# Side-chain swaps in an antibody Fv modelled against a protein tyrosine phosphatase

The target is a protein tyrosine phosphatase sequence from Bilateria: MERWFHPSVSGVDAEKLLLERGFDGSFLARLSSSNPGAFTLSVRRGKEVTHIKIQNNGDFFDLYGGEKFATLSELVQYYMENGGQLKEKNGQIIELKQPLICAEPTTER

The starting Fv, numbered sequentially along each chain, is: VH: QVQLVQSGGGVVQPRRSLRLSCAASGFTLSGYDMHWVRQAPGKGLEWVAVIYYDDDLVYYADSVKGRFTVSRDNSKNTLYLQMNSLRAEDTSVYYCAREAEDDYSSPPGTDDFDTWGQGTLVTVSS VL: QPVLTQPPSASGSPGQRVTISCSGSSSNTGGAAVNWYQQLPGTAPKLLIYSNNKRPSGVPDRFSGSKSGTSASLAISGLQSEDEAVYYCAAPSKSKPASIVFGGGTKLTVL

Backbone model:
């Protein structure tokens, strides 16, 4: 699994980690706590964190719209490499600038 | 059909507690950010709280923080507002509302409420 | 402390065009989409306009929204008696995570 994936981090923990250790545009991916098997992308924007649902319908991954990907890793890589492609409803851009690295490859911290 | 049906209101004395219920039908509650909004008699709308589709993320207005708790029971497809230490200024019609889902790559703007419950009156009076 | 300011009242005759303003700041309307809600007497609010200028299914095209800078506007053309309601603008606050700010509401009277 990619170093930006934090399998044991909750949404509350993701906010803490991103606000304590990250910068504007720092992000991580995590498991949804309420939807088993689903993923969530957590992105720091200034002093706040935005949480974006990731669709996995068995055929593809996407962000409930936009480009479709075969894997979560391809989705993350695409949005890291293509700034300006992830937008809010109002057209404001969210950028995945740098991953927040999971401190323990196989253990939660 | 997408619907939110509310219950649990009433008249209560100050410093007492009430729990409001908001039952969802036609959609799965855990897939949506859910909000509470209140309206004092003759006054405007005031945002109260949100629970993200992820159960561990709940945010409150300063006016209710520490006194109100939002939760949901996914097995019953029902949202709750636990109101403790009630004050006269909490007297309002309380609405639950569903935040609309995006249909493309933009993450939800987190602010357009496409479905509202019918409202539940809470009256706090001595 | 973000505030959305609306005039407390507006009025118009049937068939006329009425505009309702919503003034905010860079921390809400200047950086975020504005939504509009209609509240008919004795009912729950209903989404009227989202993302500044988009209409949900079932909302007539005589309702339109716009935003310029920190100001948003709801326009109602071809005014009808059933448009008599309170209209609220709303936007997320950037100064507090996840919070929503409502305007004070504009009571529209159809003369």
């Amino acid at each position: 699994m990619e170093r930006w994936f934090h399998p044991s981090v909750s949404g509350v923990d993701a906010e803490k980690l991103l606000l304590e250790r990250g910068f504007d545009g720092s992000f991580l991916a995590r498991l949804s706590s309420s939807n088993p098997g689903a993923f969530t992308l957590s992105v720091r924007r200034g002093k706040e964190v935005t949480h974006i649902k990731i669709q996995n319908n068995g055929d593809f991954f996407d962000l409930y719209g936009g480009e479709k990907f075969a894997t979560l890793s391809e989705l993350v890589q695409y949005y890291m490499e293509n700034g300006g492609q992830l937008k809010e409803k109002n057209g404001q851009i969210i950028e995945l600038k740098q991953p927040l690295i999971c401190a323990e490859p196989t253990t939660e911290r | 059909q997408v619907q939110l049906v509310q219950s649990g209101g009433g008249v209560v004395q100050p410093r007492r507690s009430l729990r409001l219920s908001c039952a969802a039908s036609g959609f799965t509650l855990s897939g949506y950010d859910m909000h509470w909004v209140r309206q004092a008699p003759g006054k405007g709308l005031e945002w109260v709280a949100v629970i993200y589709y992820d159960d561990d993320l709940v945010y409150y207005a300063d006016s209710v923080k520490g006194r109100f708790t939002v939760s949901r029971d996914n097995s019953k497809n029902t949202l709750y507002l636990q109101m403790n230490s009630l004050r006269a200024e909490d007297t309002s019609v309380y609405y639950c509302a569903r935040e609309a889902e995006d249909d493309y790559s933009s993450p939800p703007g987190t602010d357009d409420f496409d479905t509202w419950g019918q409202g539940t009156l809470v009256t706090v009076s001595s | 402390q973000p505030v959305l300011t609306q005039p407390p009242s507006a009025s118009g005759s049937p068939g006329q065009r009425v505009t309702i303003s919503c003034s905010g700041s860079s921390s809400n309307t200047g950086g975020a989409a504005v939504n509009w809600y209609q509240q008919l007497p004795g009912t729950a609010p209903k989404l009227l306009i989202y993302s500044n200028n988009k209409r949900p299914s079932g909302v007539p095209d005589r309702f339109s929204g716009s935003k310029s800078g920190t100001s948003a506007s709801l326009a109602i053309s071809g005014l009808q008696s059933e448009d008599e309601a309170v209209y609220y603008c709303a936007a997320p606050s950037k100064s507090k995570p996840a919070s929503i700010v409502f305007g004070g509401g504009t009571k529209l009277t159809v003369l």

Binding was never measured, and all structures and outcomes here are computed predictions.

1. Judged against the starting Fv, VH Y104R with VL S93D is predicted to diminish binding. Y104, in CDR-H3, shares a backbone hydrogen bond with target Y64 and rests against G65, while S93, in CDR-L3, has no lasting contact. The variant cannot be placed reliably on the target, so contacts do not explain the loss. The starting Fv remains the working design.

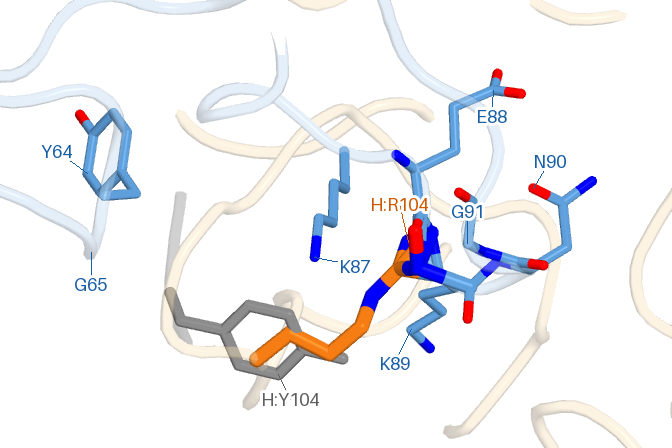
VH Y104R near target Y64, G65 and K87–G91, with the old side chain gray, the new one orange and target residues blue. Only one of the repeated predictions is pictured each time, with dashes for its possible hydrogen bonds; the discussion ignores those that don't recur across predictions.

2. With VH D54S/S105Q and VL P97Y, the Fv is predicted to bind far more loosely. D54, in CDR-H2, forms a salt bridge with target R30 and hydrogen-bonds to S33. S105 has no stable contact, and P97 only grazes target E48. No reliable pose emerges. Losing the charge opposite R30 is a plausible cause, though untested alone, and the swaps are dropped.

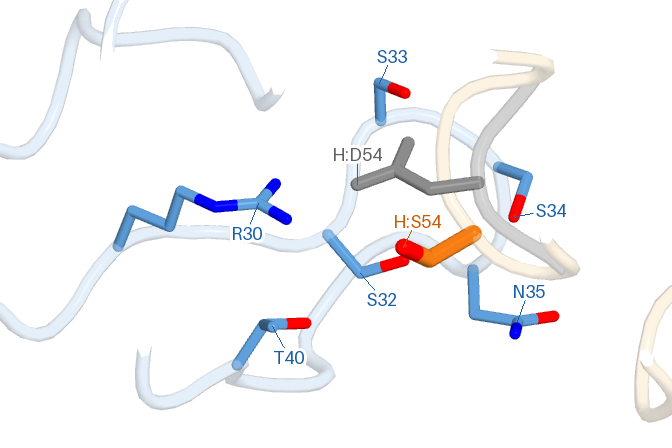
VH D54S laid onto the earlier pose, with target R30, S32–N35 and T40.

3. VH D102Y with VL K96R leaves the Fv a much stronger predicted binder. In CDR-H3, D102 only brushes target Y64 and K89, whereas tyrosine lies against E88 and K89 and hydrogen-bonds to the backbone of K87 and E88. Its ring presumably offers these long side chains a surface that aspartate cannot. In CDR-L3, R96 forms a salt bridge with target E48 where lysine had no lasting contact. Elsewhere, VH E101 pairs with target K53 and VH D55 bonds to target S34. The swaps share the credit, and both enter the working design.

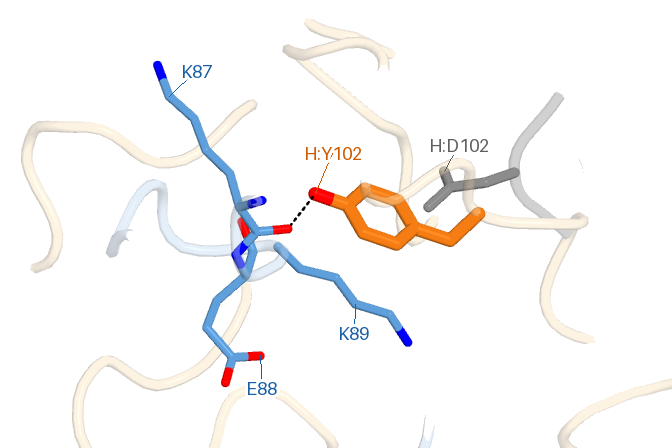
VH D102Y with target K87, E88 and K89.

4. Against this working design, the VH Y53D/Y104R variant loses on predicted affinity. In CDR-H2, D53 trades the tyrosine's packing against target K53 for a salt bridge, while VH S30 and G31 lose their hydrogen bonds to target N35 and K53. Y104, which in the working design nestles among target T50, I52, E88 and I94, gives way to an arginine that touches L63 and bonds to the backbone of Y64 and K87. The new polar contacts apparently fail to repay what is lost, and neither swap is kept.

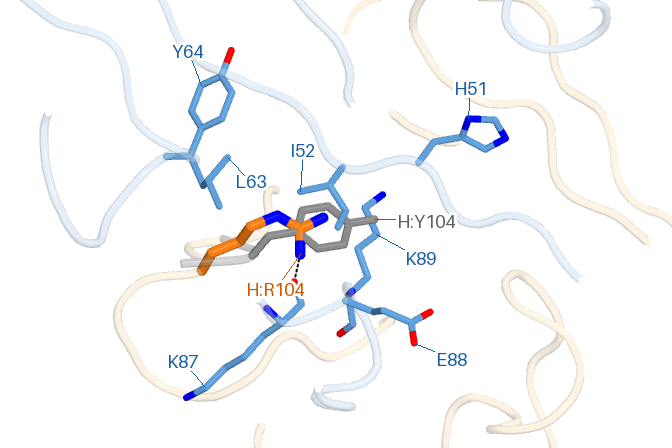
VH Y104R with target I52, L63, Y64 and K87–K89, the old binder laid onto the new pose.

5. As far as predicted binding goes, VH Y104R with VL K94R is detrimental. R104 retains contact with target I52 and a bond to the K87 backbone but gives up T50, E88 and I94, suggesting that a flexible, charged chain fills this partly nonpolar site less well than a ring. In CDR-L3, R94 touches target Q92, and the backbone bond from position 94 to target N90 disappears. The working design is unchanged.

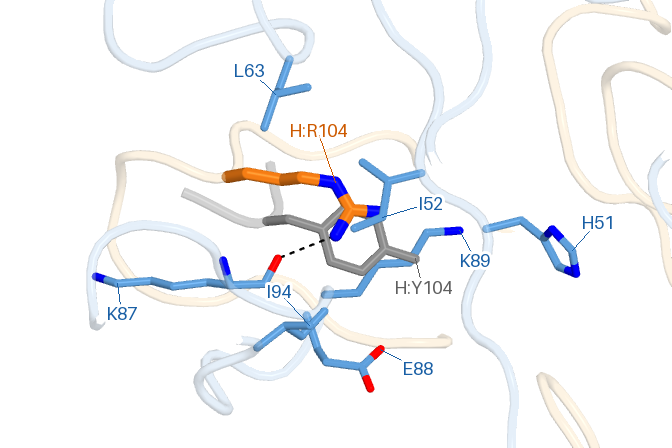
VH Y104R with target H51, I52, L63, K87–K89 and I94.

6. Applying VH D111I and VL K94R/P97N is predicted to yield a tighter binder. In CDR-H3, I111 lies against target K89 as aspartate did, but may better suit the lysine's hydrocarbon stem. VH D33 and E99 also engage that lysine, D33 through a salt bridge. R94 exchanges the backbone bond to target N90 for packing against N90 and Q92. In CDR-L3, P97 rests on target E88 and N90, whereas asparagine hydrogen-bonds to the V49 backbone, which proline's side chain cannot do. The salt bridge from VL R96 to target E48 is lost. All three swaps are carried forward, with their separate contributions unresolved.

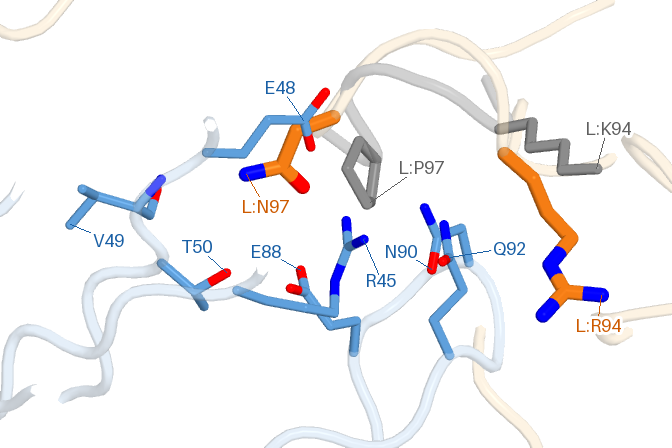
VL P97N/K94R with target E48–T50, E88, N90 and Q92.

7. Relative to the updated working design, VH Y53D/Y104G with VL K54Q is predicted to diminish binding sharply. D53 pairs with target K53 but lacks the tyrosine's contacts with N35 and T40. Glycine leaves no side chain for the site at target T50, I52 and E88, and merely skims Y64. VL position 54, in CDR-L2, has no stable contact either way. The pose shifts, plausibly because both rings are gone, and the variant is set aside.

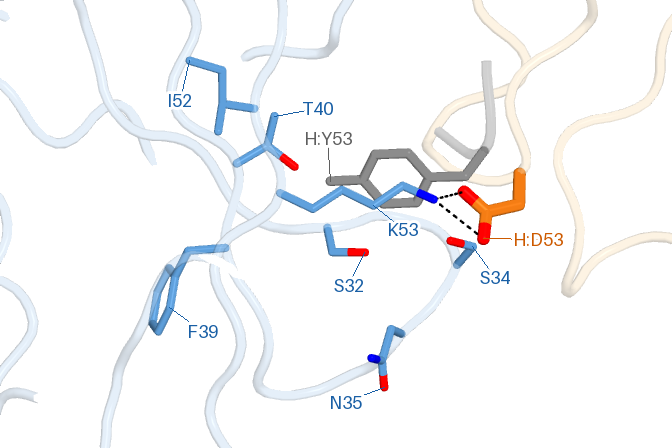
VH Y53D with target S34, N35, T40 and K53.

8. The Fv carrying VH D54N/D103I and VL S93G is expected to bind far more loosely. D54 pairs with target R30 and hydrogen-bonds to S32, S33 and T40, but N54 makes only a backbone bond to S34. Since asparagine is similar in size, this pocket probably needs the negative charge. I103 adds target Y64 to its existing contact with G65, while G93 loses a backbone bond to target N90. None is retained.

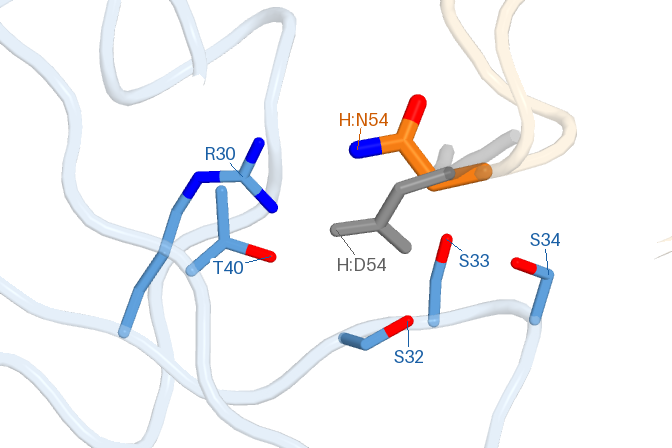
VH D54N with target R30, S32–S34 and T40.

9. VH L57M/Y102E with VL A32R makes the Fv a much weaker predicted binder. In the working design, L57 in CDR-H2 fits against target G11, V12, E15 and H51, Y102 covers target E88 and K89, and A32 in CDR-L1 touches target N90. The variant has no dependable pose. Glutamate might be repelled by E88, or arginine might crowd N90, but the cause is unresolved and the swaps are discarded.

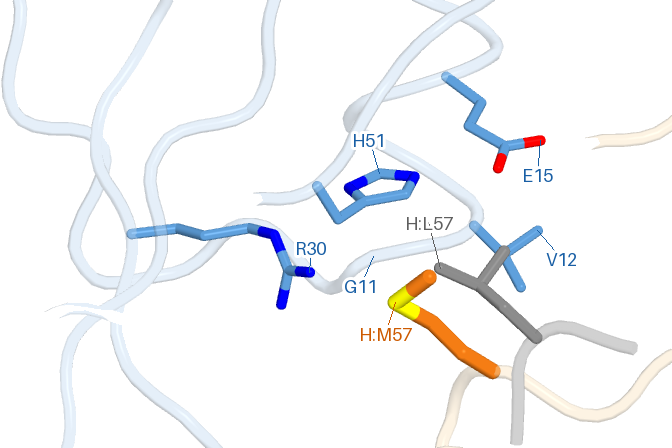
VH L57M with target G11, V12, E15, R30 and H51.

10. Compared with the working design, the VH Y53D/S105G variant loses on predicted affinity. D53 again forms a salt bridge with target K53 in place of the tyrosine's broader contacts, and the bonds from VH S30 and G31 again disappear. In CDR-H3, glycine lacks the hydroxyl with which S105 bonds to the target G66 backbone. Either change could be responsible, and neither is adopted.

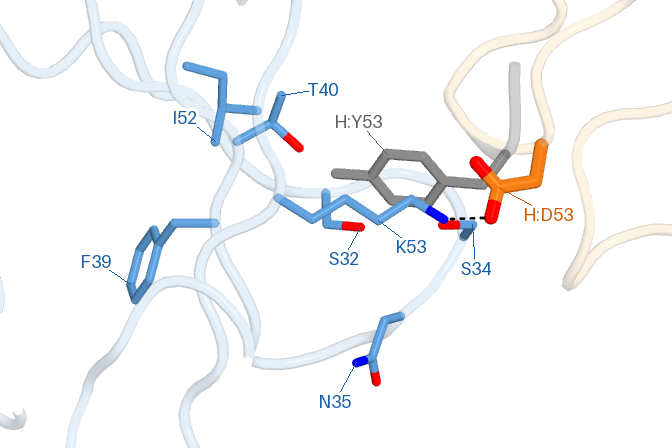
VH Y53D with target S32, N35, T40 and K53.

11. For predicted binding, VH Y53W/D55Y/G109S is detrimental. W53 contacts target T40, H51 and K53 without the tyrosine's hydrogen bonds, so an aromatic ring alone may not suffice. In CDR-H2, D55 pairs with target R30 and bonds to G11, S33 and S34, whereas the bulky, neutral Y55 only leans on H51. S109 loses the glycine's glancing contacts with target E88, K89 and G91. The working design stands.

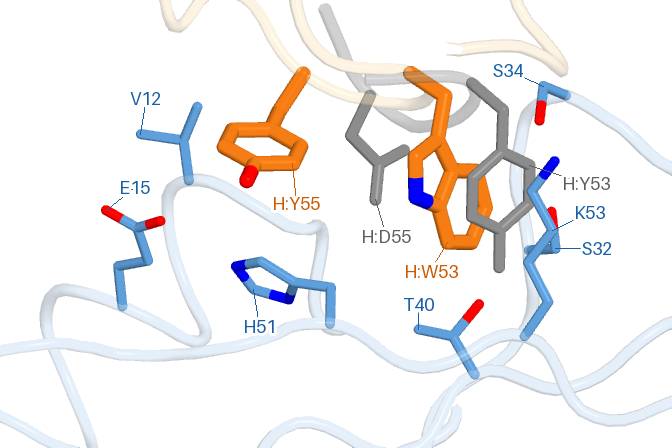
VH Y53W/D55Y with target S32, S34, T40, H51 and K53.

12. Introducing VH Y52K/Y59R is predicted to yield a looser binder. In CDR-H2, Y52 rests against target H51, but lysine finds no lasting partner. Y59 hydrogen-bonds to target E15, while arginine, despite its complementary charge, only grazes E48. These sites seem to reward the tyrosines' shape more than positive charge. The salt bridge from VH D33 to target K89 is also lost, and both tyrosines stay.

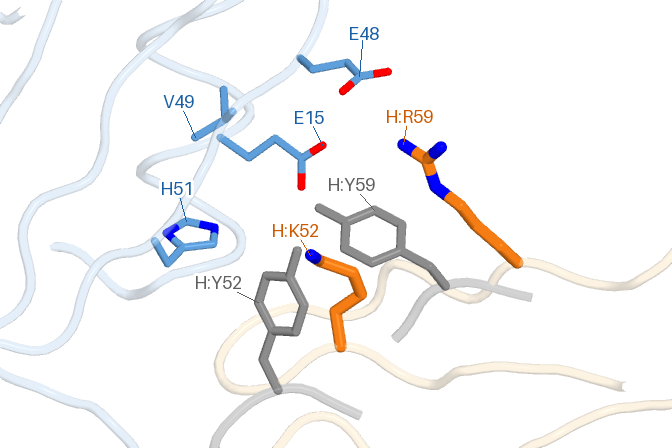
VH Y59R/Y52K with target E15, E48, V49 and H51.

13. Judged against the working design, VH G31S/Y53D/Y104Q is predicted to reduce binding. In CDR-H1, S31 lacks the glycine's backbone bond to target K53, and D53 again offers only its salt bridge. Q104 leaves the site at target T50, I52 and E88 and merely brushes Y64 and G65. New bonds from VL N97 to target R45 and E48 apparently do not compensate, and the swaps are dropped.

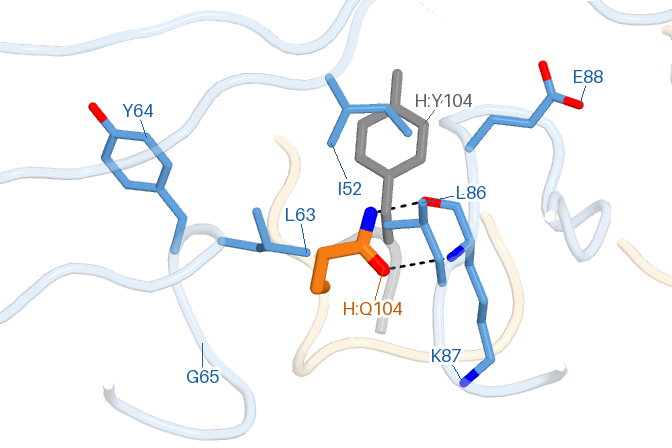
VH Y104Q with target I52, L63–G65, K87 and E88.

14. With VH D33S/I111R, the Fv is predicted to bind far more loosely. D33, in CDR-H1, forms a salt bridge with target K89, and I111 lies against the same lysine. The variant has no reliable pose, perhaps because it both removes an acid and adds a positive charge beside K89. It is not carried forward.

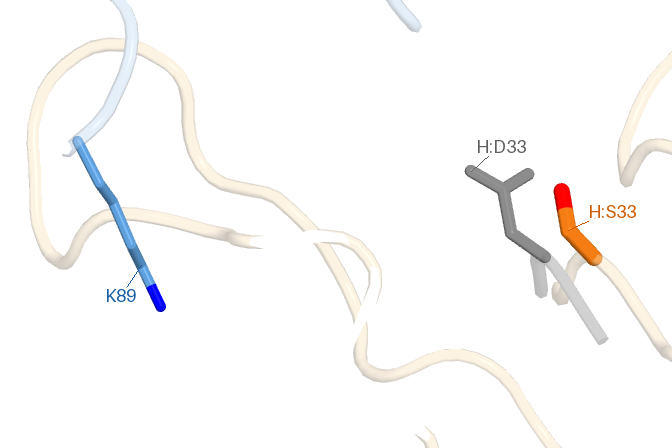
VH D33S with target K89.

The best Fv overall is design 6, which differs from the start by VH D102Y/D111I and VL K94R/K96R/P97N: VH: QVQLVQSGGGVVQPRRSLRLSCAASGFTLSGYDMHWVRQAPGKGLEWVAVIYYDDDLVYYADSVKGRFTVSRDNSKNTLYLQMNSLRAEDTSVYYCAREAEYDYSSPPGTIDFDTWGQGTLVTVSS VL: QPVLTQPPSASGSPGQRVTISCSGSSSNTGGAAVNWYQQLPGTAPKLLIYSNNKRPSGVPDRFSGSKSGTSASLAISGLQSEDEAVYYCAAPSRSRNASIVFGGGTKLTVL

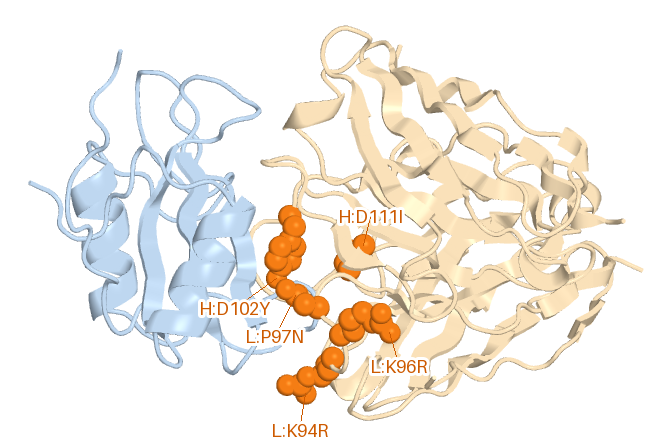
The final complex, with the target pale blue, the Fv pale orange and side chains that differ from the start as orange spheres.

Its predicted binding is far better than that of the starting Fv, although the modelled interface is only moderately confident. Because swaps were always combined, preferences at single positions are inferences.

The predictions favor acids facing the target's basic residues: VH D54 and D55 at R30, VH E101 at K53, and VH D33 and E99 at K89. Around the target's K87–Q92 loop, they favor the ring and hydroxyl of VH Y102 and the nonpolar VH I111, with VL R94 alongside. Along the target's V49–K53 strand, they favor tyrosines at VH 52, 53 and 104 and a hydrogen-bond donor at VL 97, flanked by VH L57 and Y59 against the helix bearing target V12 and E15.

They argue against neutralizing VH 54 or 55, placing positive charge beside target K89, and replacing the interface tyrosines. Every variant lacking VH Y53 or Y104 has weaker predicted binding, even when it gains a salt bridge.